# Reading a Mixed Polar and Greasy Site, One Change at a Time

The target is an anti-sigma factor antagonist from a Spirochaetota bacterium, and the binder is a 93-residue minibinder. The structures and binding effects described here all come from computation; none was measured.

The site poses a chemical problem because it is several surfaces at once. Target loops offer acidic Asp19 and Asp54 beside Asn51 and Tyr52. One target helix shows Leu22, Tyr23 and Tyr26, with Lys29 further along. Another begins at Ser55 and turns greasy through Ala56, Ile58, Ala59 and Ile62. Pro81, Asp83, Met87, Ser90 and Ile91 form a further edge. A binder has to satisfy the charges and hydrogen-bonding groups while covering the nonpolar patches.

Target sequence: MIYSFEKTQQGYLLKIEGDLDLYSSYNVKEDVKNAYVSNPDNVIIDLSGLNYIDSAGIAFLIDIKKSVSQHGKTCVVQNIPADILRMFRSIRVDTILQIK

Starting binder sequence: SSGRVKSVAEILERNISEIIKLTGRPKSEIKRMVRRLSKKIGMPPEFAASVIKNYYTIRSIEDPELREELKENFGEFLEEEEEELEEVEEELN

Predicted structure:
């Protein structure tokens, strides 16, 4: 799993490639938490490179969206691969993440 | 394999294999757990298998601080699913 977390003019951009599961989501959360707490801002999560996600990866996305909202910012999830988006819709995660 | 989206069947088999490794239980028992949980929570089998796999993974972690951090992240979203899994385990024993 490869990721980047960068500050831009529109806020943070979190790009994730590969598998998002129990251990990989924990590693991303630790890095994001360290940077985000000192300087909260909007977050864009780009999933264009995602190959696999499980229940822990989904919980991670929901937790980030919740945390960003609690700081008065917005979190947008983008570029979800079609097969993964289909799974999200089948378990109603698309509603929770506010994906159109 | 790496760099492509995995199929539902591949996801299910991967999760079942991990659960067998974590628990030492027969594949037939794990398949029953998956089917029972899938019905109880109203989710596809590949999602139910993922819940079971992560449940046992977390409980196998020896570091109590890491275990609690991962359990907290997992449990806030999936608390009801965990409760249903515990019922399924009791029913199969």

This starting design is the first incumbent. Each variant below is built on the incumbent of the moment and compared with it.

## 1. M43I and E76L

Binder Met43, in a loop, packs against target Ile91. Binder Glu76, in a loop near the chain's end, forms a salt bridge with target Lys66 but sits close to target Asp63, a like charge. The changes make both positions branched and nonpolar.

Predicted binding to the target is what is examined for the M43I/E76L variant, and the result is parity with the incumbent, which stays as it was. Ile43 keeps the Ile91 contact, while Leu76 packs on target Ala59. A plausible reading is that new nonpolar contact offsets the lost salt bridge.

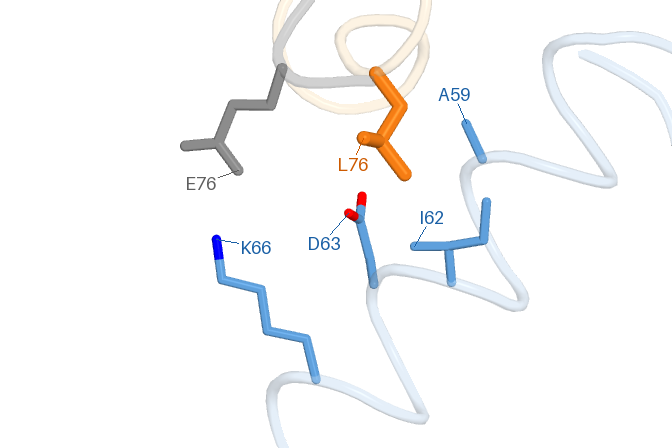
Close-up of E76L, with the old side chain in gray, the new one in orange and target residues including Ala59, Asp63 and Lys66 in blue. Dashes in these pictures mark polar contacts in a single prediction; some don't hold up in repeat predictions, and the text doesn't count them.

## 2. G3N and K6I

Binder Gly3 makes only marginal contact with target Asn51. Binder Lys6, in the same loop, pairs with Asn51 through a backbone-to-backbone hydrogen bond. The changes put asparagine at 3 and isoleucine at 6.

So here's the deal with the G3N/K6I variant: it is predicted to bind the target about the same, and the incumbent remains. Asn3 adds little, and Ile6 keeps the backbone bond while packing on target Tyr52. Since that bond does not depend on the side chain, position 6 may tolerate the swap for this reason.

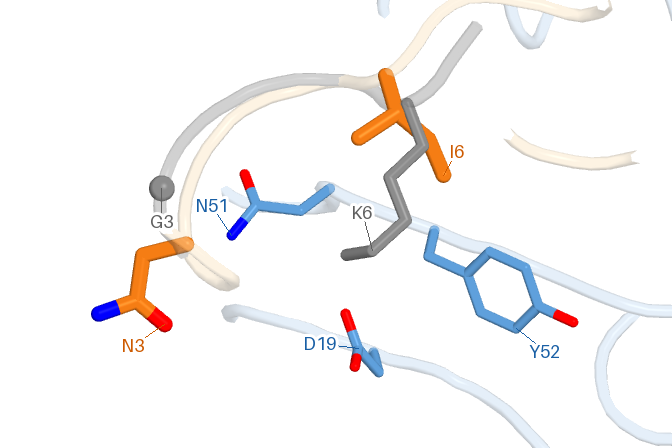
Close-up of K6I and G3N beside target Asn51 and Tyr52.

## 3. R4K and S50I

Binder Arg4 hardly meets target Asn51. Binder Ser50, on helix 3, is far busier: it packs on target Asp54, and its side chain hydrogen-bonds to Ser55, including that residue's backbone. The changes are lysine at 4 and isoleucine at 50.

The R4K/S50I variant has a strongly negative predicted binding outlook, with a large loss, and the incumbent is kept. The model does not place either new side chain reliably, so no new contacts can be read. Isoleucine cannot make serine's side-chain hydrogen bonds, which may explain much of the loss, though R4K is not separated from it.

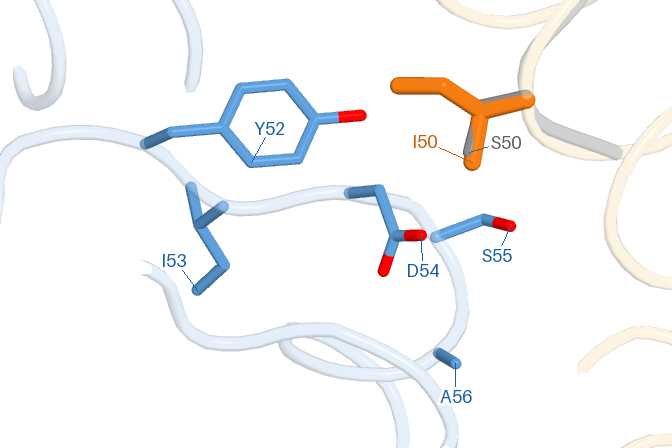
S50I laid onto the earlier design's pose, near target Asp54 and Ser55.

## 4. V8P and F74Y

Binder Val8, on helix 1, has no steady contact with the target. Binder Phe74, on helix 4, packs on target Ser55 and Ala56. The changes are proline at 8 and tyrosine at 74.

Following V8P and F74Y, this binder is predicted to bind the target more tightly, and both changes enter the incumbent. Pro8 still finds no steady contact. Tyr74 keeps the old packing, reaches target Leu22 and hydrogen-bonds to Ser55. An aromatic ring with a hydroxyl plausibly suits this part-polar, part-greasy spot, but the two changes were not tested apart.

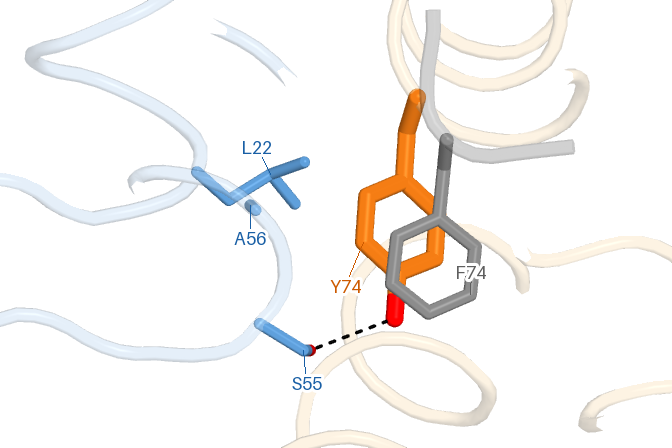
Close-up of F74Y against target Leu22, Ser55 and Ala56.

## 5. V5H and L66W

Binder Val5, in the first loop, packs on target Pro81, Asp83 and Ile84. Binder Leu66, on helix 4, packs on target Tyr26. The changes bring in histidine at 5 and tryptophan at 66.

Predicted binding is again what is examined, and for the V5H/L66W variant the result is a loss relative to the incumbent, which stands. Trp66 gains target Tyr23 beside Tyr26, but His5 keeps only Asp83, and Lys6 loses its backbone bond with Asn51. Polar histidine may serve Pro81 and Ile84 less well than valine, though the pair leaves the blame shared.

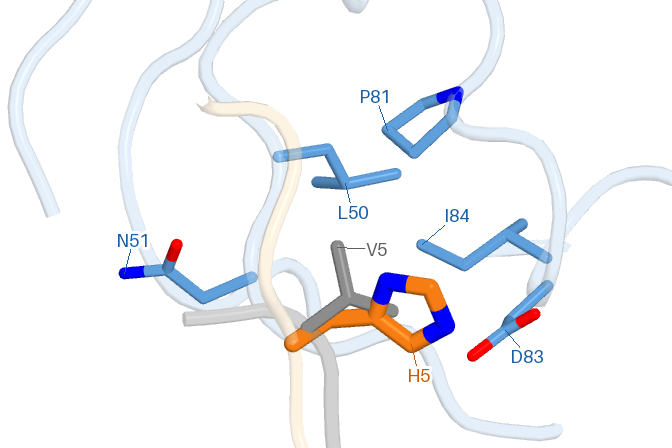
Close-up of V5H near target Pro81, Asp83 and Ile84.

## 6. N15F and N73K

Binder Asn15, on helix 1, hydrogen-bonds to target Tyr52. Binder Asn73, on helix 4, hydrogen-bonds to target Lys29 and packs on it. The changes are phenylalanine at 15 and lysine at 73.

So here's the deal with the N15F/N73K variant: it is predicted to bind the target worse, and the incumbent holds. Phe15 packs on target Tyr52 and Asp54 without the hydrogen bond. Lys73 still packs on Lys29, but now sits near the like charges of Lys29 and Lys33. That repulsion is a likely contributor, not a proven sole cause.

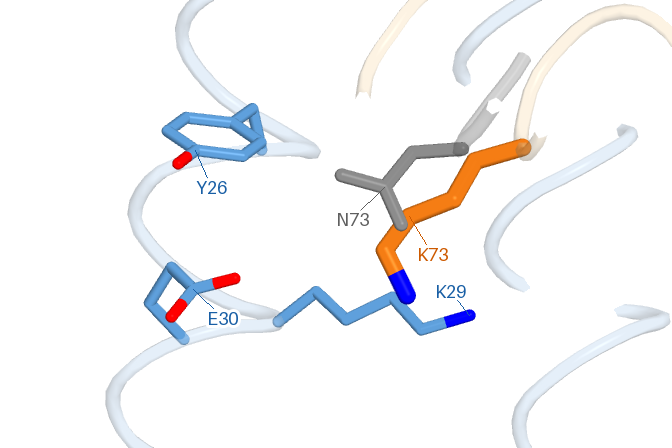
Close-up of N73K beside target Lys29 and Glu30.

## 7. M43A and F77V

Binder Met43 still packs on target Ile91. Binder Phe77, in the loop after helix 4, packs on target Ile58, Ala59 and Ile62. Both changes trim: alanine at 43, valine at 77.

The M43A/F77V variant has a positive predicted binding outlook, and both changes join the incumbent. Contact is mostly lost, not gained: Ala43 only grazes Ile91, Val77 keeps Ala59 and Ile62 but not Ile58, and Tyr74 lets go of Leu22. Binder Pro44 does pick up target Ser90. These contacts do not clearly explain the improvement.

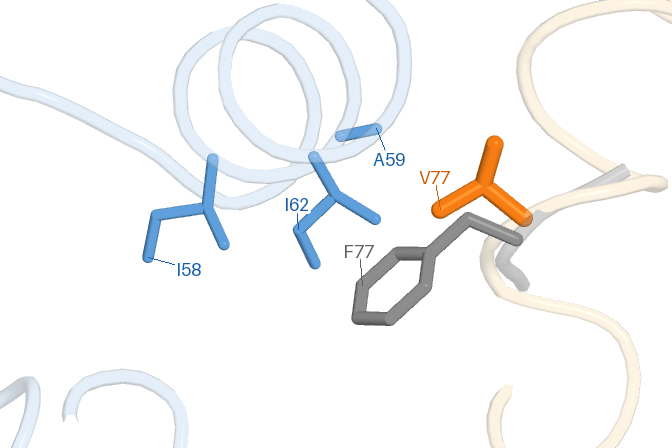
Close-up of F77V against target Ile58, Ala59 and Ile62.

## 8. K6R and V77F

In the current incumbent, binder Lys6 forms a salt bridge with target Asp19, packs on Tyr52 and keeps its backbone bond with Asn51. Binder Val77 packs on target Ala59 and Ile62. The changes place arginine at 6 and restore phenylalanine at 77.

Following K6R and V77F, this binder is predicted to bind the target as tightly as the incumbent, which is retained. Arg6 reproduces every Lys6 contact, as its matching positive charge would suggest. Phe77 regains Ile58 and Tyr74 regains Leu22, while Ser50 loses its backbone hydrogen bond to Ser55. The earlier gain therefore cannot be pinned on valine at 77.

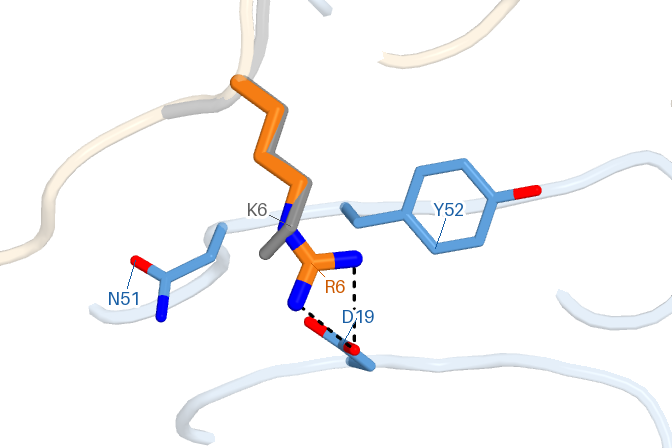
Close-up of K6R near target Asp19, Asn51 and Tyr52.

## 9. V51Q and L70M

Binder Val51, on helix 3, just grazes target Ser55. Binder Leu70, on helix 4, packs on target Leu22 and Tyr26. The changes are glutamine at 51 and methionine at 70.

For the V51Q/L70M variant, the computed comparison gives a loss relative to the incumbent, which remains. Met70 adds Tyr23 to its packing and Gln51 still only grazes Ser55. Elsewhere, neighboring Ser50 loses hydrogen bonds to Ser55, and Val77 loses Ala59. Disturbance around Ser55 may matter, but this pair cannot say which change brings it.

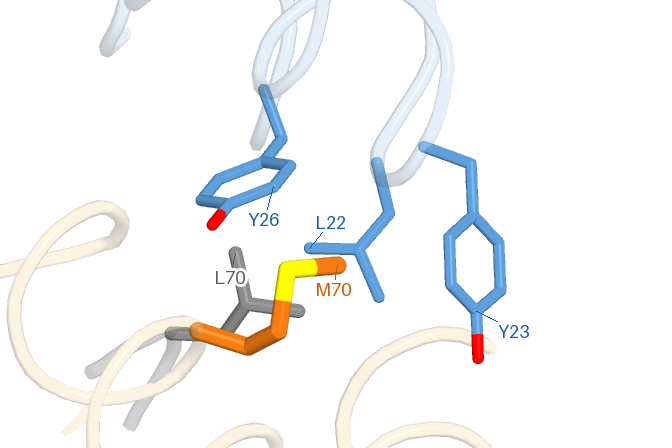
Close-up of L70M against target Leu22, Tyr23 and Tyr26.

## 10. V51Q

Here the glutamine at binder position 51 stands alone, with Leu70 left in place. The valine it replaces barely meets target Ser55.

So here's the deal with the V51Q variant: it is predicted to bind the target far worse, and the incumbent is unchanged. Gln51 now packs on Ser55, and there are small gains at Tyr26 and Leu22, yet Ser50 loses all its hydrogen bonds to Ser55. That loss is the likeliest reason. Glutamine alone is enough to do harm, so L70M need not be at fault in the earlier pair.

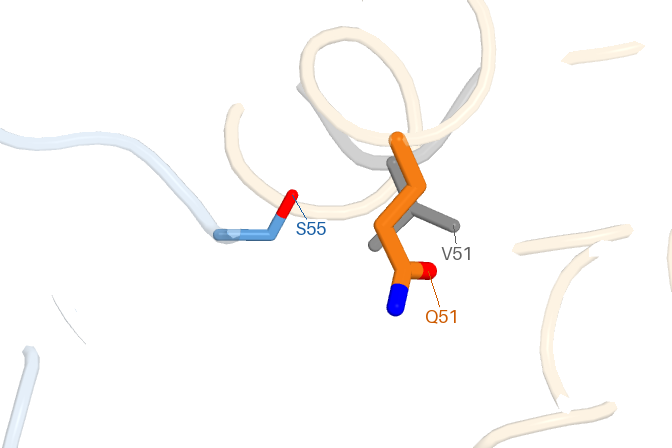
Close-up of V51Q beside target Ser55.

## 11. R14A and N54I

Binder Arg14, on helix 1, forms a salt bridge with target Asp19. Binder Asn54, on helix 3, hydrogen-bonds to target Asp54 and Ser55. The changes are alanine at 14 and isoleucine at 54.

The R14A/N54I variant has a strongly negative outlook in the predictions, again a large loss, so the incumbent stays. The modelled placement of both new residues is too uncertain to interpret. Neither alanine nor isoleucine can replace the lost charge or side-chain hydrogen bonds, a likely reason that leaves the two shares unknown.

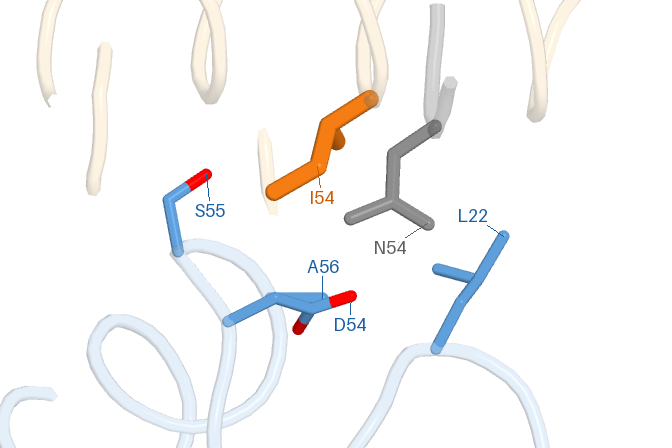
Close-up of N54I near target Asp54 and Ser55.

## 12. L78F

Binder Leu78, in the loop after helix 4, packs on target Ser55 and Ala59. The single change is to phenylalanine.

Following L78F, this binder is predicted to bind the target much more tightly, and Phe78 enters the incumbent. It keeps both contacts and adds target Ile58. The larger aromatic side chain probably covers more of this nonpolar patch, and here the credit belongs to one change.

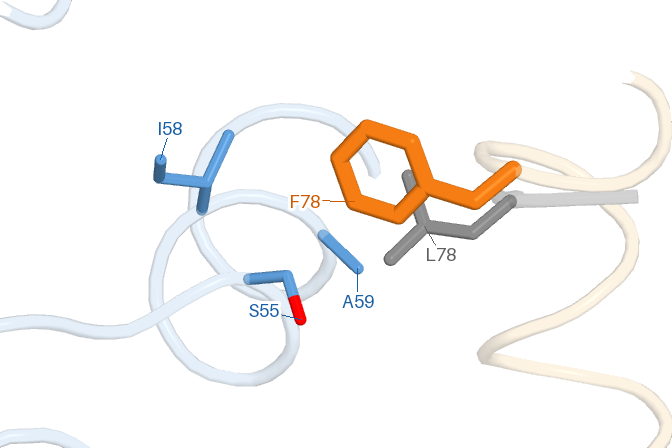
Close-up of L78F against target Ser55, Ile58 and Ala59.

## 13. V5P

Binder Val5 now packs on target Pro81 and Ile84. The single change is to proline.

For the V5P variant, predicted binding comes out at parity with the incumbent, which is kept. Pro5 holds Pro81 but drops Ile84, while binder Phe47 gains target Met87. The small exchange of nonpolar contacts may roughly balance.

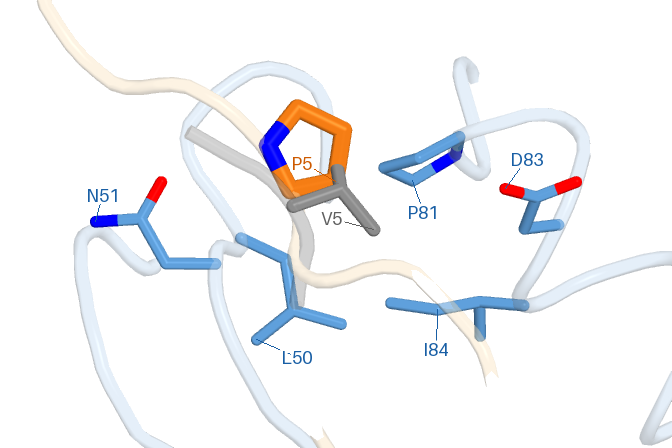
Close-up of V5P near target Pro81 and Ile84.

## 14. N15F and E69Q

Binder Asn15 hydrogen-bonds to target Tyr52. Binder Glu69, on helix 4, packs on target Tyr26 and hydrogen-bonds to it, despite the like charge of target Glu30 nearby. The changes are phenylalanine at 15 and glutamine at 69.

So here's the deal with the N15F/E69Q variant: the prediction is that it binds the target worse, and the incumbent stays. Phe15 packs on Tyr52 and Asp54, and Gln69 still packs on Tyr26, but both original hydrogen bonds vanish, as does one from binder Lys53 to Tyr52. Those polar losses probably outweigh any relief from removing a negative charge near Glu30.

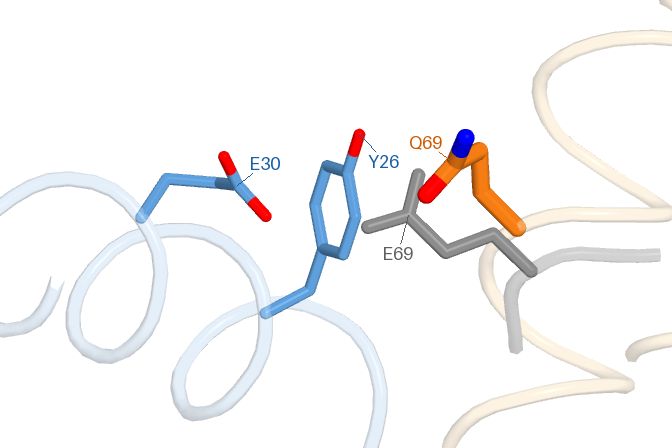
Close-up of E69Q beside target Tyr26 and Glu30.

## 15. V5P and N73H

Binder Val5 packs on target Pro81 and Ile84, while binder Asn73 now barely reaches target Lys29. The changes are proline at 5 and histidine at 73.

The V5P/N73H variant has a positive predicted outlook, and both changes enter the incumbent. Pro5 keeps Pro81. His73 packs on target Ser25, Tyr26 and Lys29, and its side chain hydrogen-bonds to Ser25 and to Tyr26's backbone. Since V5P alone made little difference, the gain probably comes mostly from histidine, which is both aromatic and able to hydrogen-bond.

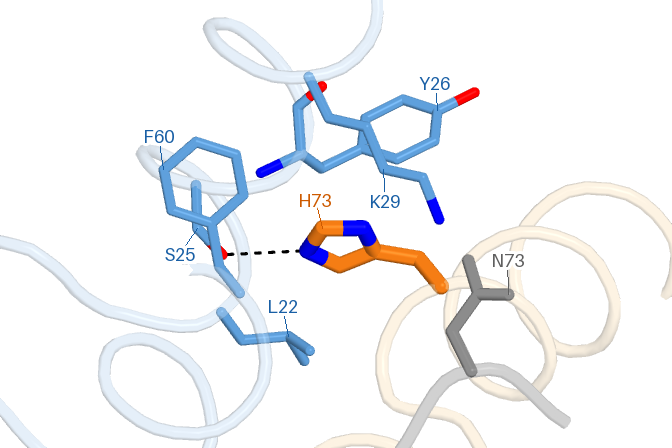
Close-up of N73H against target Ser25, Tyr26 and Lys29.

## 16. A43L and E69A

Binder Ala43 barely meets target Ile91, and binder Glu69 packs on and hydrogen-bonds to target Tyr26. The changes are leucine at 43 and alanine at 69.

Following A43L and E69A, this binder is predicted to bind the target less tightly, so the incumbent survives. Leu43 does pack on Ile91, but Ala69 keeps only packing with Tyr26. Pro8 also loses Asp83, and Phe47 loses Met87. The missing Glu69 hydrogen bond is a plausible cause, though A43L may share it.

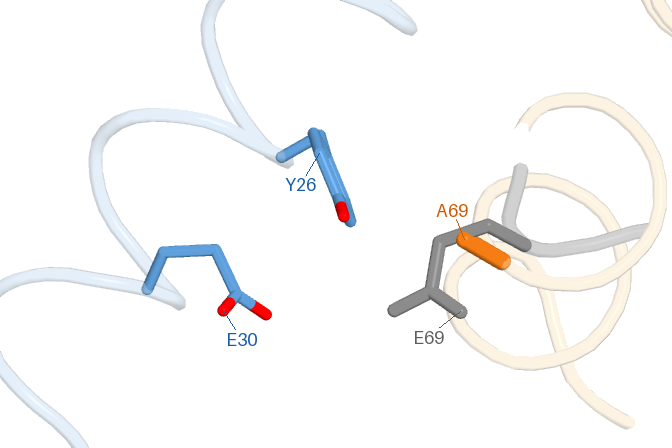
Close-up of E69A beside target Tyr26 and Glu30.

## The best design and what this target wants

The overall best is the incumbent carrying V5P, V8P, M43A, N73H, F74Y, F77V and L78F. It is predicted to bind far better than the starting design.

Best design sequence: SSGRPKSPAEILERNISEIIKLTGRPKSEIKRMVRRLSKKIGAPPEFAASVIKNYYTIRSIEDPELREELKEHYGEVFEEEEEELEEVEEELN

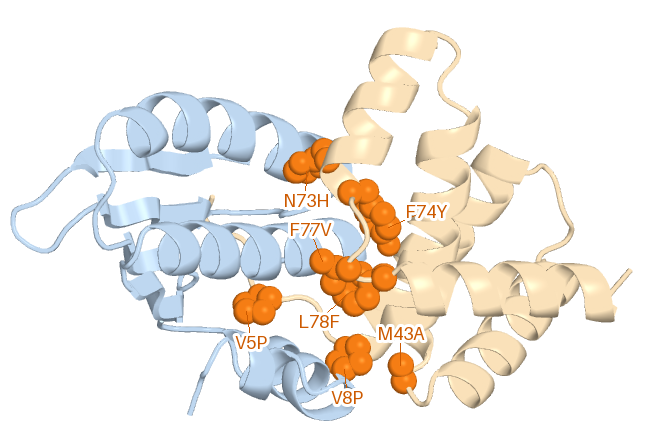
The whole complex, target in pale blue and binder in pale orange, with the side chains changed from the start shown as orange spheres.

The predictions favor a polar center on helix 3. Binder Ser50 and Asn54 hydrogen-bond around target Asp54 and Ser55, and Lys53 adds a salt bridge to Asp54. Isoleucine at 50 or 54 came with large predicted losses, though each had a partner change. At neighboring 51, valine is favored over glutamine, the clearest single warning here.

Around that center, aromatic side chains do well where greasy and polar surfaces meet. Phenylalanine at 78 has the firmest support, covering target Ser55, Ile58 and Ala59. Tyrosine at 74 is promising but was tested only with V8P. At 73, histidine looks better than asparagine, while lysine invites repulsion from target Lys29 and Lys33.

On the flanks, the predictions favor keeping Arg14 for target Asp19, Asn15 for Tyr52 and Glu69 for Tyr26; every replacement tried fared worse, but always in a pair. Position 6 tolerates lysine, arginine or isoleucine, and position 5 accepts valine or proline, with histidine doubtful. At 43 and 77, more contact did not reliably mean better predicted binding, so filling space there is no safe rule. The broad lesson is to protect the hydrogen bonds and charge pairs first, then add aromatic surface where the target is greasy.